Mutating a nanobody against Sorangium polyhydroxyalkanoic acid synthase

The target was polyhydroxyalkanoic acid synthase from Sorangium.

Target sequence (possibly a single domain): MNHTVHHDLNDEEAKSAVLRAMAKYCDRYAEYAPSIFWSDERRADLALSFKGFTLSGRLELRPRAVDFAIDMPLPLRMFNRMAIAAIDAEVRRCIDDAHRDRARRRAPSAVAQEAL

Starting nanobody, numbered sequentially along the chain: QVQLVETGGGLVQAGGSLRLSCAASGNISSIYIMGWFRQAPGKQRELVAAINSGGITNYADSVKGRFTISRDNTKGSVYLQMNSLKPEDTAVYYCAAKLRRSVGYDYDYWGRGTQVTVSS

Backbone model:
């Protein structure tokens, strides 16, 4: 099942936003041993283990877009829509945070410290 | 700390086979993914194959069907069986290890590499 999120971020901003979303994913599902297999700077395969099943996904960073694909095993396919909606919401939140961080860095009078 | 030592590189004719081995030592209980990367002169280092502690594997498209990664969890070793080798497979091959919950592109520990040369 494929899904695309569009954005106005540059490549480095989008990469940072996606990495933050992936970190939250790994923390939330830590007990299922999530794995991220980057094949290059823009493409990764995701996997986790749940009760003997392998849940897999892919992501690709493209200019102004992030692509996702989810491959659920047959018993879990009823959850595809919910999984996509949750990923979309989290990625959009991280993109929105990245836009706010960019605006904050460019403001001459901003006193807030940027977390790295 | 983790230390990685590669063995098994060498010179082989096209169509031949090699088996690479990587031994991990140190605090290996924290390793979650082990993998093989390669770098040819003047090219970027690229992922060849990776395997997690649960046995899930990942391969570059260029090596699928020819290379097989495997892991011995009791020894902390990872292996790369390379069959049907081509001159384009010529590179330094690096073993790498990734800590649990690492999300970034980079692996946390790297071996020194072993040369694989495939002659035509």
């Amino acid at each position: 099942m494929n899904h695309t999120v569009h954005h106005d971020l540059n490549d480095e901003e989008a990469k940072s936003a996606v990495l933050r979303a992936m970190a939250k994913y790994c923390d939330r599902y830590a007990e299922y041993a999530p794995s991220i297999f980057w094949s290059d700077e823009r493409r990764a395969d995701l996997a986790l283990s749940f009760k003997g099943f392998t849940l897999s996904g892919r992501l690709e960073l493209r200019p102004r877009a992030v692509d996702f694909a989810i491959d659920m095993p047959l018993p879990l396919r009823m959850f595809n829509r919910m999984a996509i909606a949750a990923i979309d919401a989290e990625v959009r939140r991280c993109i929105d945070d990245a836009h706010r961080d960019r605006a904050r860095r460019r403001a001459p009078s901003a006193v807030a410290q940027e977390a790295l | 700390q983790v230390q990685l030592v590669e063995t098994g590189g060498g010179l082989v004719q096209a169509g031949g086979s090699l088996r690479l081995s990587c031994a991990a030592s140190g605090n290996i209980s924290s390793i979650y993914i082990m993998g093989w990367f390669r770098q040819a002169p003047g090219k970027q280092r690229e992922l060849v194959a990776a395997i997690n502690s649960g046995g899930i594997t990942n391969y570059a498209d260029s090596v699928k069907g020819r290379f097989t990664i495997s892991r011995d969890n009791t020894k902390g070793s990872v292996y790369l069986q390379m069959n049907s080798l081509k001159p384009e497979d010529t590179a330094v091959y690096y073993c790498a290890a990734k800590l649990r919950r690492s999300v970034g592109y980079d692996y946390d520990y790297w071996g020194r590499g072993t040369q694989v040369t495939v002659s035509s």

All structures and effects on binding described here were predicted by computer, and none was measured in a laboratory.

1. The starting nanobody served as the first template, the best design so far on which mutations were made. In it, Ala50→Ser changed a CDR2 residue resting on target Phe37, and Tyr105→Gly removed a CDR3 ring lying against target Trp38, Asp40 and Glu41. Introducing the pair greatly decreased predicted affinity, so the template stayed. The candidate had no reliable placement on the target. Losing the ring and putting a hydroxyl beside a hydrophobic surface were both plausible costs.

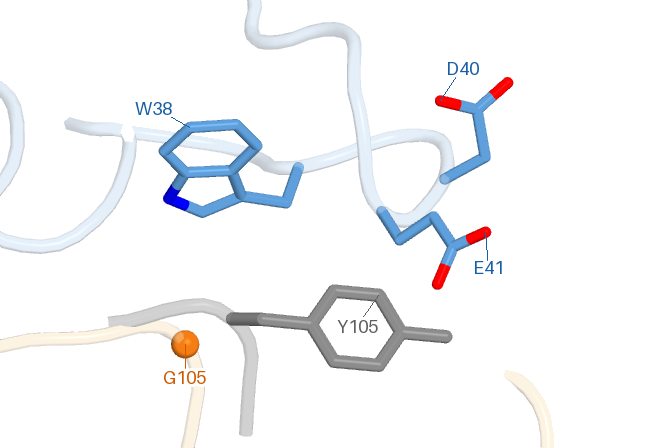
Tyr105→Gly is shown with the old side chain in gray, the new residue in orange, and target Trp38, Asp40 and Glu41 in blue. Dashes in these pictures mark polar contacts in a single prediction; the text goes by what most predictions agree on, which may be fewer bonds.

2. This candidate combined Tyr32→Ile in CDR1 with Asn52→Trp and Asn58→Arg in CDR2. Tyr32 had grazed target Ala33, Pro34 and Ser35, Asn52 had hydrogen-bonded to target Ser35, and Asn58 had touched target Phe37 while hydrogen-bonding to target Asp45. As a result of the mutations, predicted affinity fell steeply, and they were discarded. No dependable complex emerged, but swapping two compact hydrogen-bonding residues for bulky ones may have spoiled the fit.

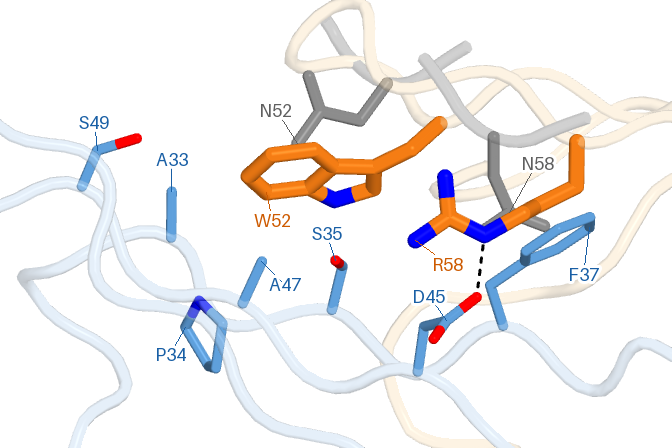
Asn52→Trp and Asn58→Arg are shown with target residues including Ser35, Phe37 and Asp45.

3. Tyr32→Trp enlarged the lightly touching CDR1 ring, and Asn52→Ser shortened the partner of target Ser35. Val103→Thr altered a CDR3 residue nestled against target Met22, Ala23, Cys26 and Ile36. In predicted binding, the template held a large advantage and was retained. The candidate's position was unresolved. Threonine resembles valine in shape, but its hydroxyl may have been a poor match for that nonpolar patch.

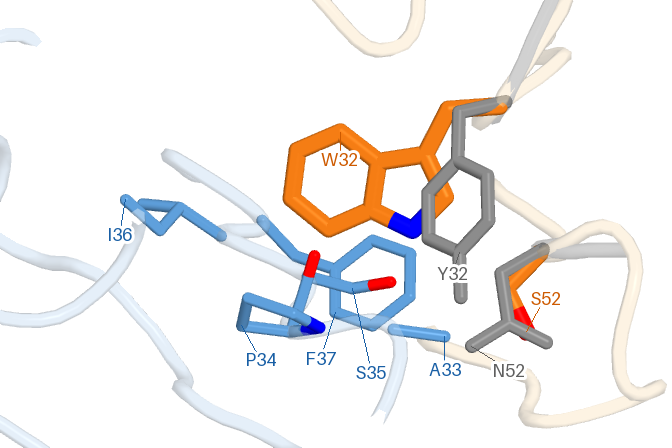
Tyr32→Trp and Asn52→Ser are overlaid on the template's pose beside target Ala33 through Phe37.

4. Tyr32→Arg came with Ile51→Trp, at a CDR2 residue that only brushed target Phe37, and Tyr105→Met, at the ring lying on target Trp38, Asp40 and Glu41. Together they seemed to diminish modelled affinity and were not kept. Without a trustworthy arrangement of the two proteins, the contacts could not show which mutation was responsible.

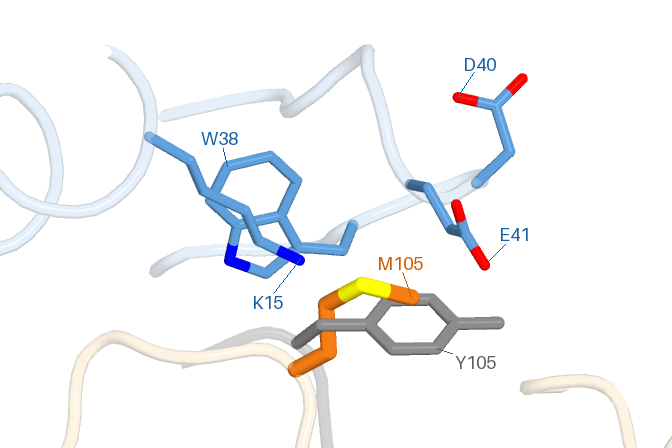
Tyr105→Met is shown with target Lys15, Trp38, Asp40 and Glu41.

5. Ile33→Val in CDR1 and Ala50→Pro changed two residues that pressed on target Phe37, while Arg100→Trp changed a CDR3 residue with no lasting contact. Introducing all three sharply decreased computed affinity, leaving the template in place. No clear binding mode was found. Valine may have thinned the packing, and proline, which lacks a backbone NH, may have disturbed the binder's strand.

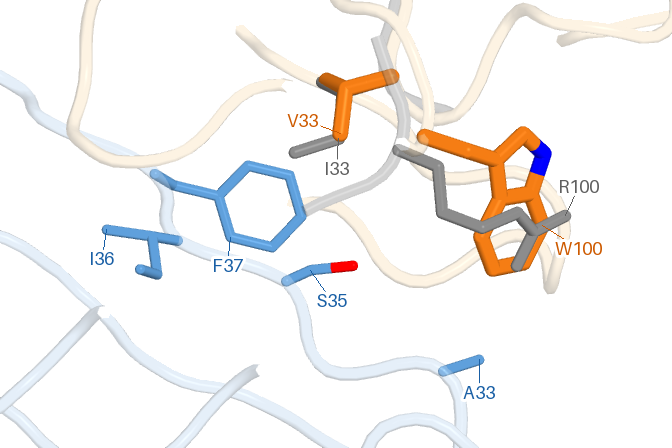
Arg100→Trp and Ile33→Val are overlaid on the template's pose near target Ala33, Ser35, Ile36 and Phe37.

6. Ile33→Val appeared again, now with Lys98→Ile at a CDR3 residue that skimmed target Ile36 and Trp38. As a result, expected affinity dropped a long way, and neither mutation was carried forward. The complex was too uncertain to inspect. The second loss with valine suggested that binder position 33 needed more reach toward target Phe37, although that mutation was never tested alone.

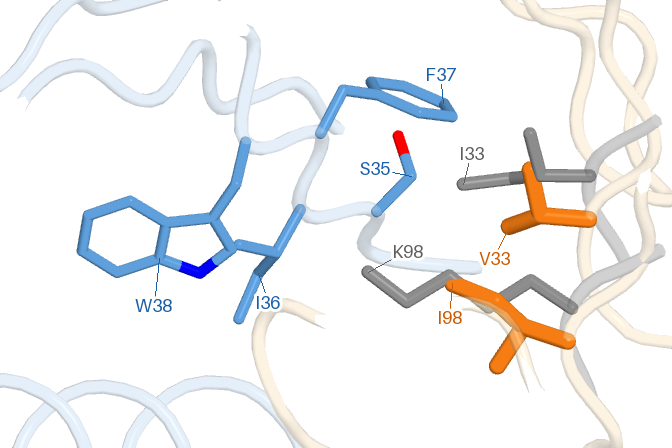
Ile33→Val and Lys98→Ile are shown along target Ser35, Ile36, Phe37 and Trp38.

7. Tyr32→Arg and Tyr105→Asn replaced two tyrosines, the first loosely touching target Ala33 through Ser35 and the second seated on target Trp38, Asp40 and Glu41. The predicted binding comparison favored the template, which stayed. The candidate found no convincing orientation. Asparagine may have been too short and polar to cover the target's tryptophan as the ring had.

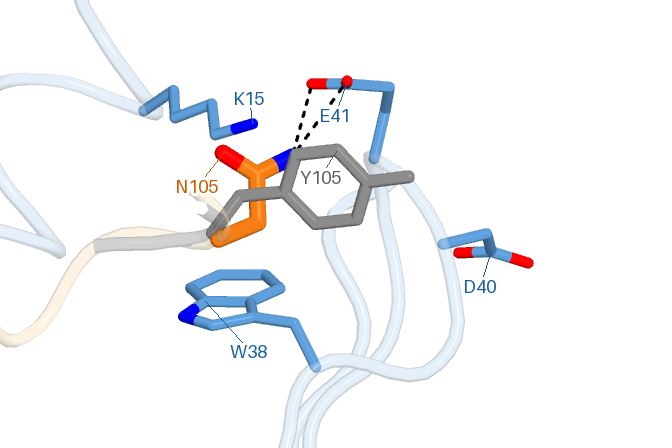
Tyr105→Asn is shown with target Lys15, Trp38, Asp40 and Glu41.

8. Tyr32→Asp put a small acidic residue where the ring had grazed target Ser35, and Asn58→Trp enlarged the residue contacting target Phe37 and Asp45. The pair seemed to enhance predicted affinity greatly, and this candidate became the template. Asp32 sat against target Ser35 and hydrogen-bonded to it. Trp58 kept the contacts of the asparagine, including the hydrogen bond to target Asp45, and the binder's framework Leu47 now reached target Phe37. Tryptophan offers a broad surface while still donating a hydrogen bond, which probably suited this mixed site, but either mutation could have driven the gain.

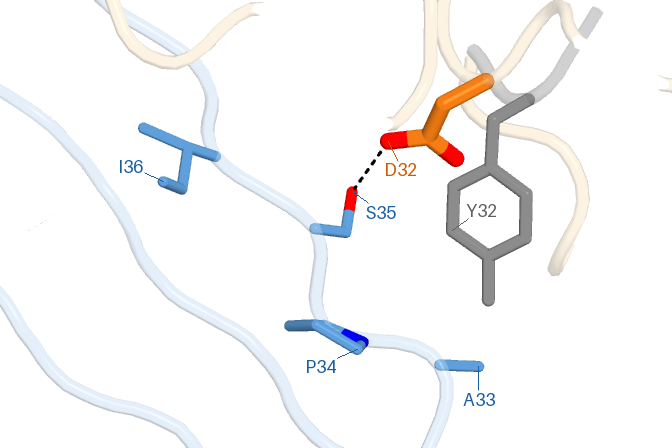
Tyr32→Asp is shown beside target Ala33, Pro34, Ser35 and Ile36.

9. Ile33→Val and Trp58→Glu altered two neighbors of target Phe37, the latter also bonded to target Asp45. Gly104→Ser changed a CDR3 residue whose backbone hydrogen-bonded to target Trp38. Introducing them greatly decreased predicted affinity, so the template was kept. No reliable complex was obtained. Glutamate would have removed the aromatic surface and placed a negative charge beside the target's aspartate, a likely source of repulsion.

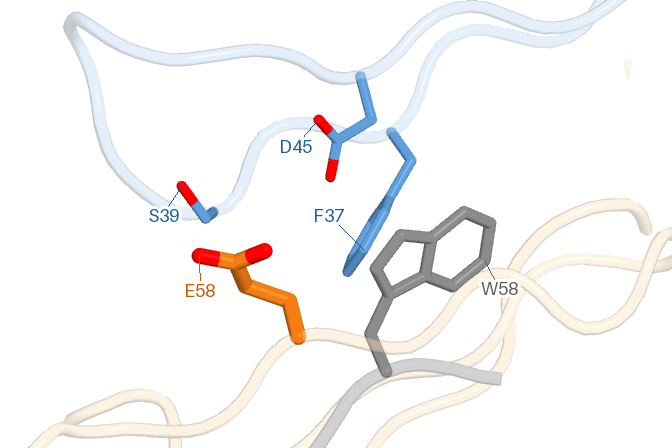
Trp58→Glu is shown with target Phe37, Ser39 and Asp45.

10. Asn52→Gln lengthened a hydrogen-bond partner of target Ser35, and Val103→Met lengthened the residue now tucked against target Leu19, Met22, Ala23 and Ile36. As a result, computed affinity decreased, and both were dropped. Gln52 still touched target Ser35 but bonded to the backbone of target Pro34 instead. Met103 reached target Cys26 while leaving Met22 and Ile36. Binder Asp32 and Lys98 lost their hydrogen bonds to target Ser35 and Ile36, respectively, and binder Leu47 left target Phe37. The longer side chains may have nudged the whole interface out of alignment.

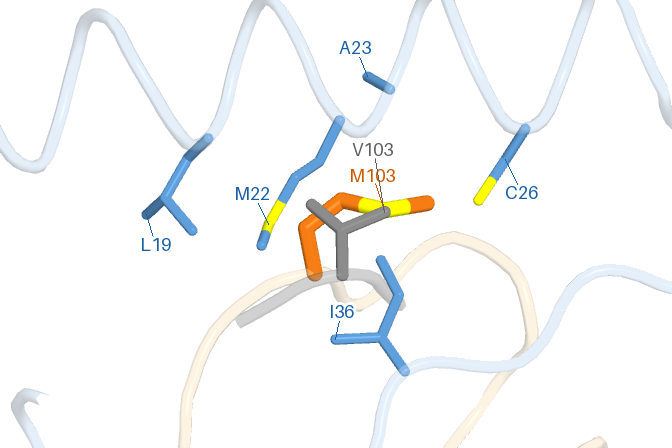
Val103→Met is shown among target Leu19, Met22, Ala23, Cys26 and Ile36.

11. Ala50→Met, Val103→Trp and Gly104→Ile added bulk at residues that had met target Phe37, the target helix around Met22, and target Trp38, respectively. Modelled binding gave the template a wide advantage, and it remained. The candidate could not be placed with any certainty. Crowding was a reasonable explanation, since all three original residues were small and already in contact with the target.

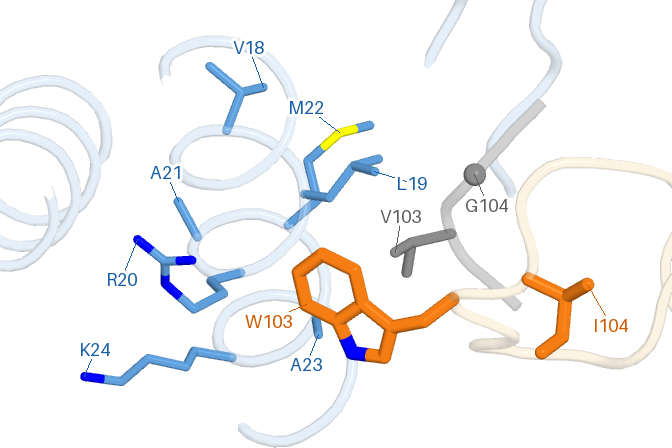
Val103→Trp and Gly104→Ile are overlaid on the template's pose beside target Val18 through Lys24.

12. Ile33→Leu reshaped a side chain on target Phe37, and Tyr105→Arg replaced the ring on target Trp38, Asp40 and Glu41. These mutations seemed to enhance predicted affinity and were adopted into the template. Leu33 stayed on target Phe37. Arg105 still lay along target Trp38 and Asp40 and formed a salt bridge with target Glu41, although binder Gly104 lost its backbone hydrogen bond. Unlike the glycine, methionine and asparagine tried there earlier, arginine combined length with a charge complementary to this acidic patch. That may explain the gain, though leucine could have contributed.

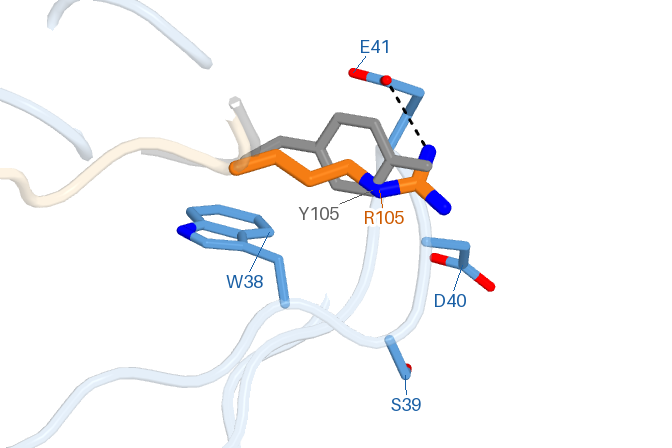
Tyr105→Arg is shown beside target Trp38, Ser39, Asp40 and Glu41.

13. Leu33→Ile restored the earlier neighbor of target Phe37. Arg100→Asp reversed the charge of a residue now resting on target Pro34, and Gly104→His enlarged one that only skimmed target Leu19 and Trp38. Introducing them decreased expected affinity, and the template stood. Ile33 touched target Ser35 and Phe37, Asp100 had no lasting contact, and His104 remained peripheral. Binder Arg101 gained a salt bridge to target Asp27, among other new contacts, but binder Asp32 and Leu47 lost their packing against target Ser35 and Phe37. Those losses may have outweighed the gains.

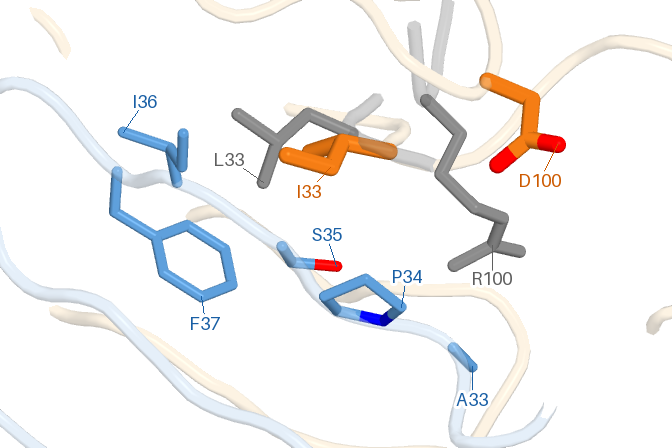
Leu33→Ile and Arg100→Asp are shown with target Ala33 through Phe37.

14. Arg101→Gly removed a CDR3 side chain with no persistent contact in the template, and Gly104→Thr added one near target Leu19 and Trp38. With both in place, predicted affinity roughly held, so the template was unchanged. Gly101 brushed target Cys26, and Thr104 settled against target Leu19. There was apparently room for threonine in this version of the loop, but its extra contact brought no evident net benefit.

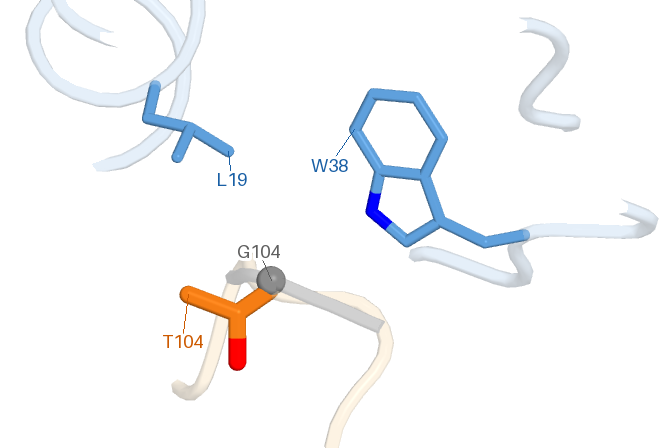
Gly104→Thr is shown with target Leu19 and Trp38.

15. Asp32→Asn neutralized a hydrogen-bond partner of target Ser35, Ser53→Pro changed a CDR2 residue without a stable contact, and Arg100→Asn shortened the residue on target Pro34. In predicted binding, the advantage went to the candidate, which became the template. Asn32 kept its hold on target Ser35 and added hydrogen bonds to the backbone of target Ala33 and Pro34. Pro53 and Asn100 made only glancing contacts, while binder Ile56 met target Thr54 and binder Arg101 paired with target Asp27. Asparagine's amide can donate hydrogen bonds to backbone carbonyls, which aspartate's carboxylate cannot, making it a plausible but unisolated cause.

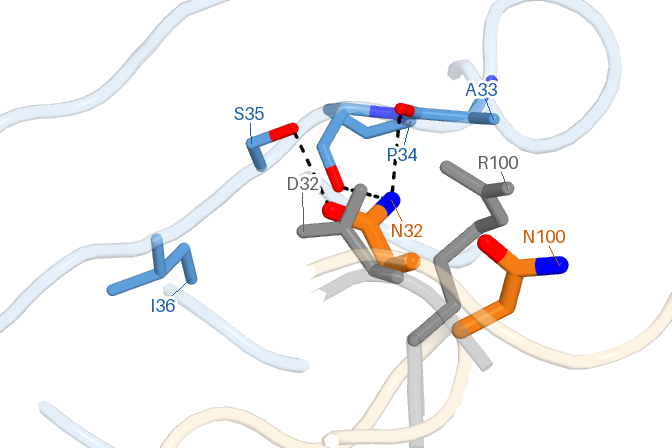
Asp32→Asn and Arg100→Asn are shown beside target Ala33, Pro34, Ser35 and Ile36.

16. Asn32→Leu replaced the amide bonded to target Ala33, Pro34 and Ser35. Arg101→Lys changed the partner of target Asp27, and Gly104→Pro stiffened the loop near target Leu19 and Trp38. The combination seemed to diminish modelled affinity severely and was set aside. No credible docked structure emerged. Leucine's side chain cannot form hydrogen bonds, and proline may have distorted CDR3, so either could have been costly.

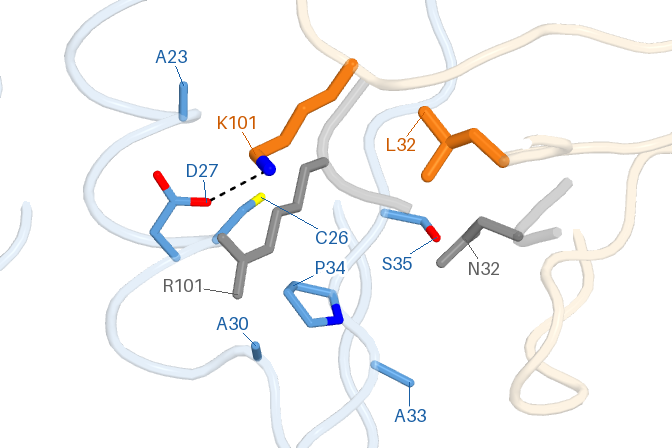
Arg101→Lys and Asn32→Leu are shown with target residues including Asp27, Ala33, Pro34 and Ser35.

17. Arg101→Gly removed the side chain paired with target Asp27, Ser102→Asn changed a CDR3 residue lacking a regular contact, and Gly104→Thr changed the glycine near target Leu19 and Trp38. Introducing them left predicted affinity about the same, and the template was retained. Gly101, Asn102 and Thr104 only grazed target Cys26, Ile36 and Trp38, respectively. The salt bridge therefore looked dispensable, unless the other mutations compensated for it.

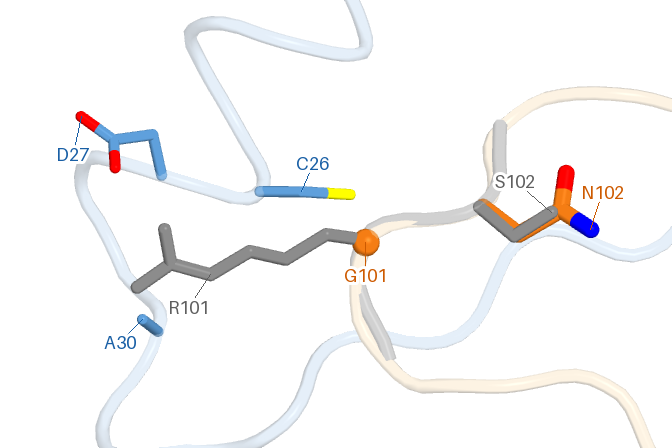
Arg101→Gly and Ser102→Asn are shown near target Cys26, Asp27 and Ala30.

The best design overall was candidate 15, which had a confidently modelled interface and was predicted to bind far better than the starting nanobody. It carried Tyr32→Asn, Ile33→Leu, Ser53→Pro, Asn58→Trp, Arg100→Asn and Tyr105→Arg.

Final sequence: QVQLVETGGGLVQAGGSLRLSCAASGNISSINLMGWFRQAPGKQRELVAAINPGGITWYADSVKGRFTISRDNTKGSVYLQMNSLKPEDTAVYYCAAKLNRSVGRDYDYWGRGTQVTVSS

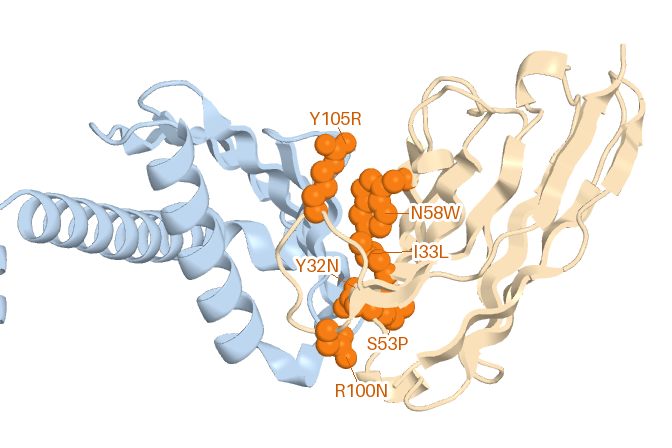
The final complex is shown with the target in pale blue, the binder in pale orange, and side chains that differ from the start as orange spheres.

The predictions favored a binder that gripped the target strand from Ser35 to Asp40 with both hydrogen bonds and nonpolar packing. At one end, short polar side chains worked best, with binder Asn32 and Asn52 bonding to target Ser35 and Asn32 also reaching the adjoining loop backbone. Binder Lys98 bonded to the backbone of target Ile36. In the middle, binder Leu33, Leu47, Ala50 and Trp58 surrounded target Phe37, and Trp58 also hydrogen-bonded to target Asp45.

In CDR3, the predictions favored a compact hydrophobic Val103 between the target helix and target Ile36, with its backbone bonded to target Trp38. A long, positive Arg105 suited target Trp38 and its acidic neighbors, although the salt bridge to target Glu41 was absent from the final model. Binder positions 101 and 102 appeared more forgiving, and position 104 accepted threonine alongside Gly101.

Because mutations always came in groups, the warnings remain inferences. The predictions disfavored binders with bulky or nonpolar residues at 32, valine at 33, replacements for Ala50, Asn52 or Val103, a charged residue at 58, or glycine, asparagine or methionine at 105.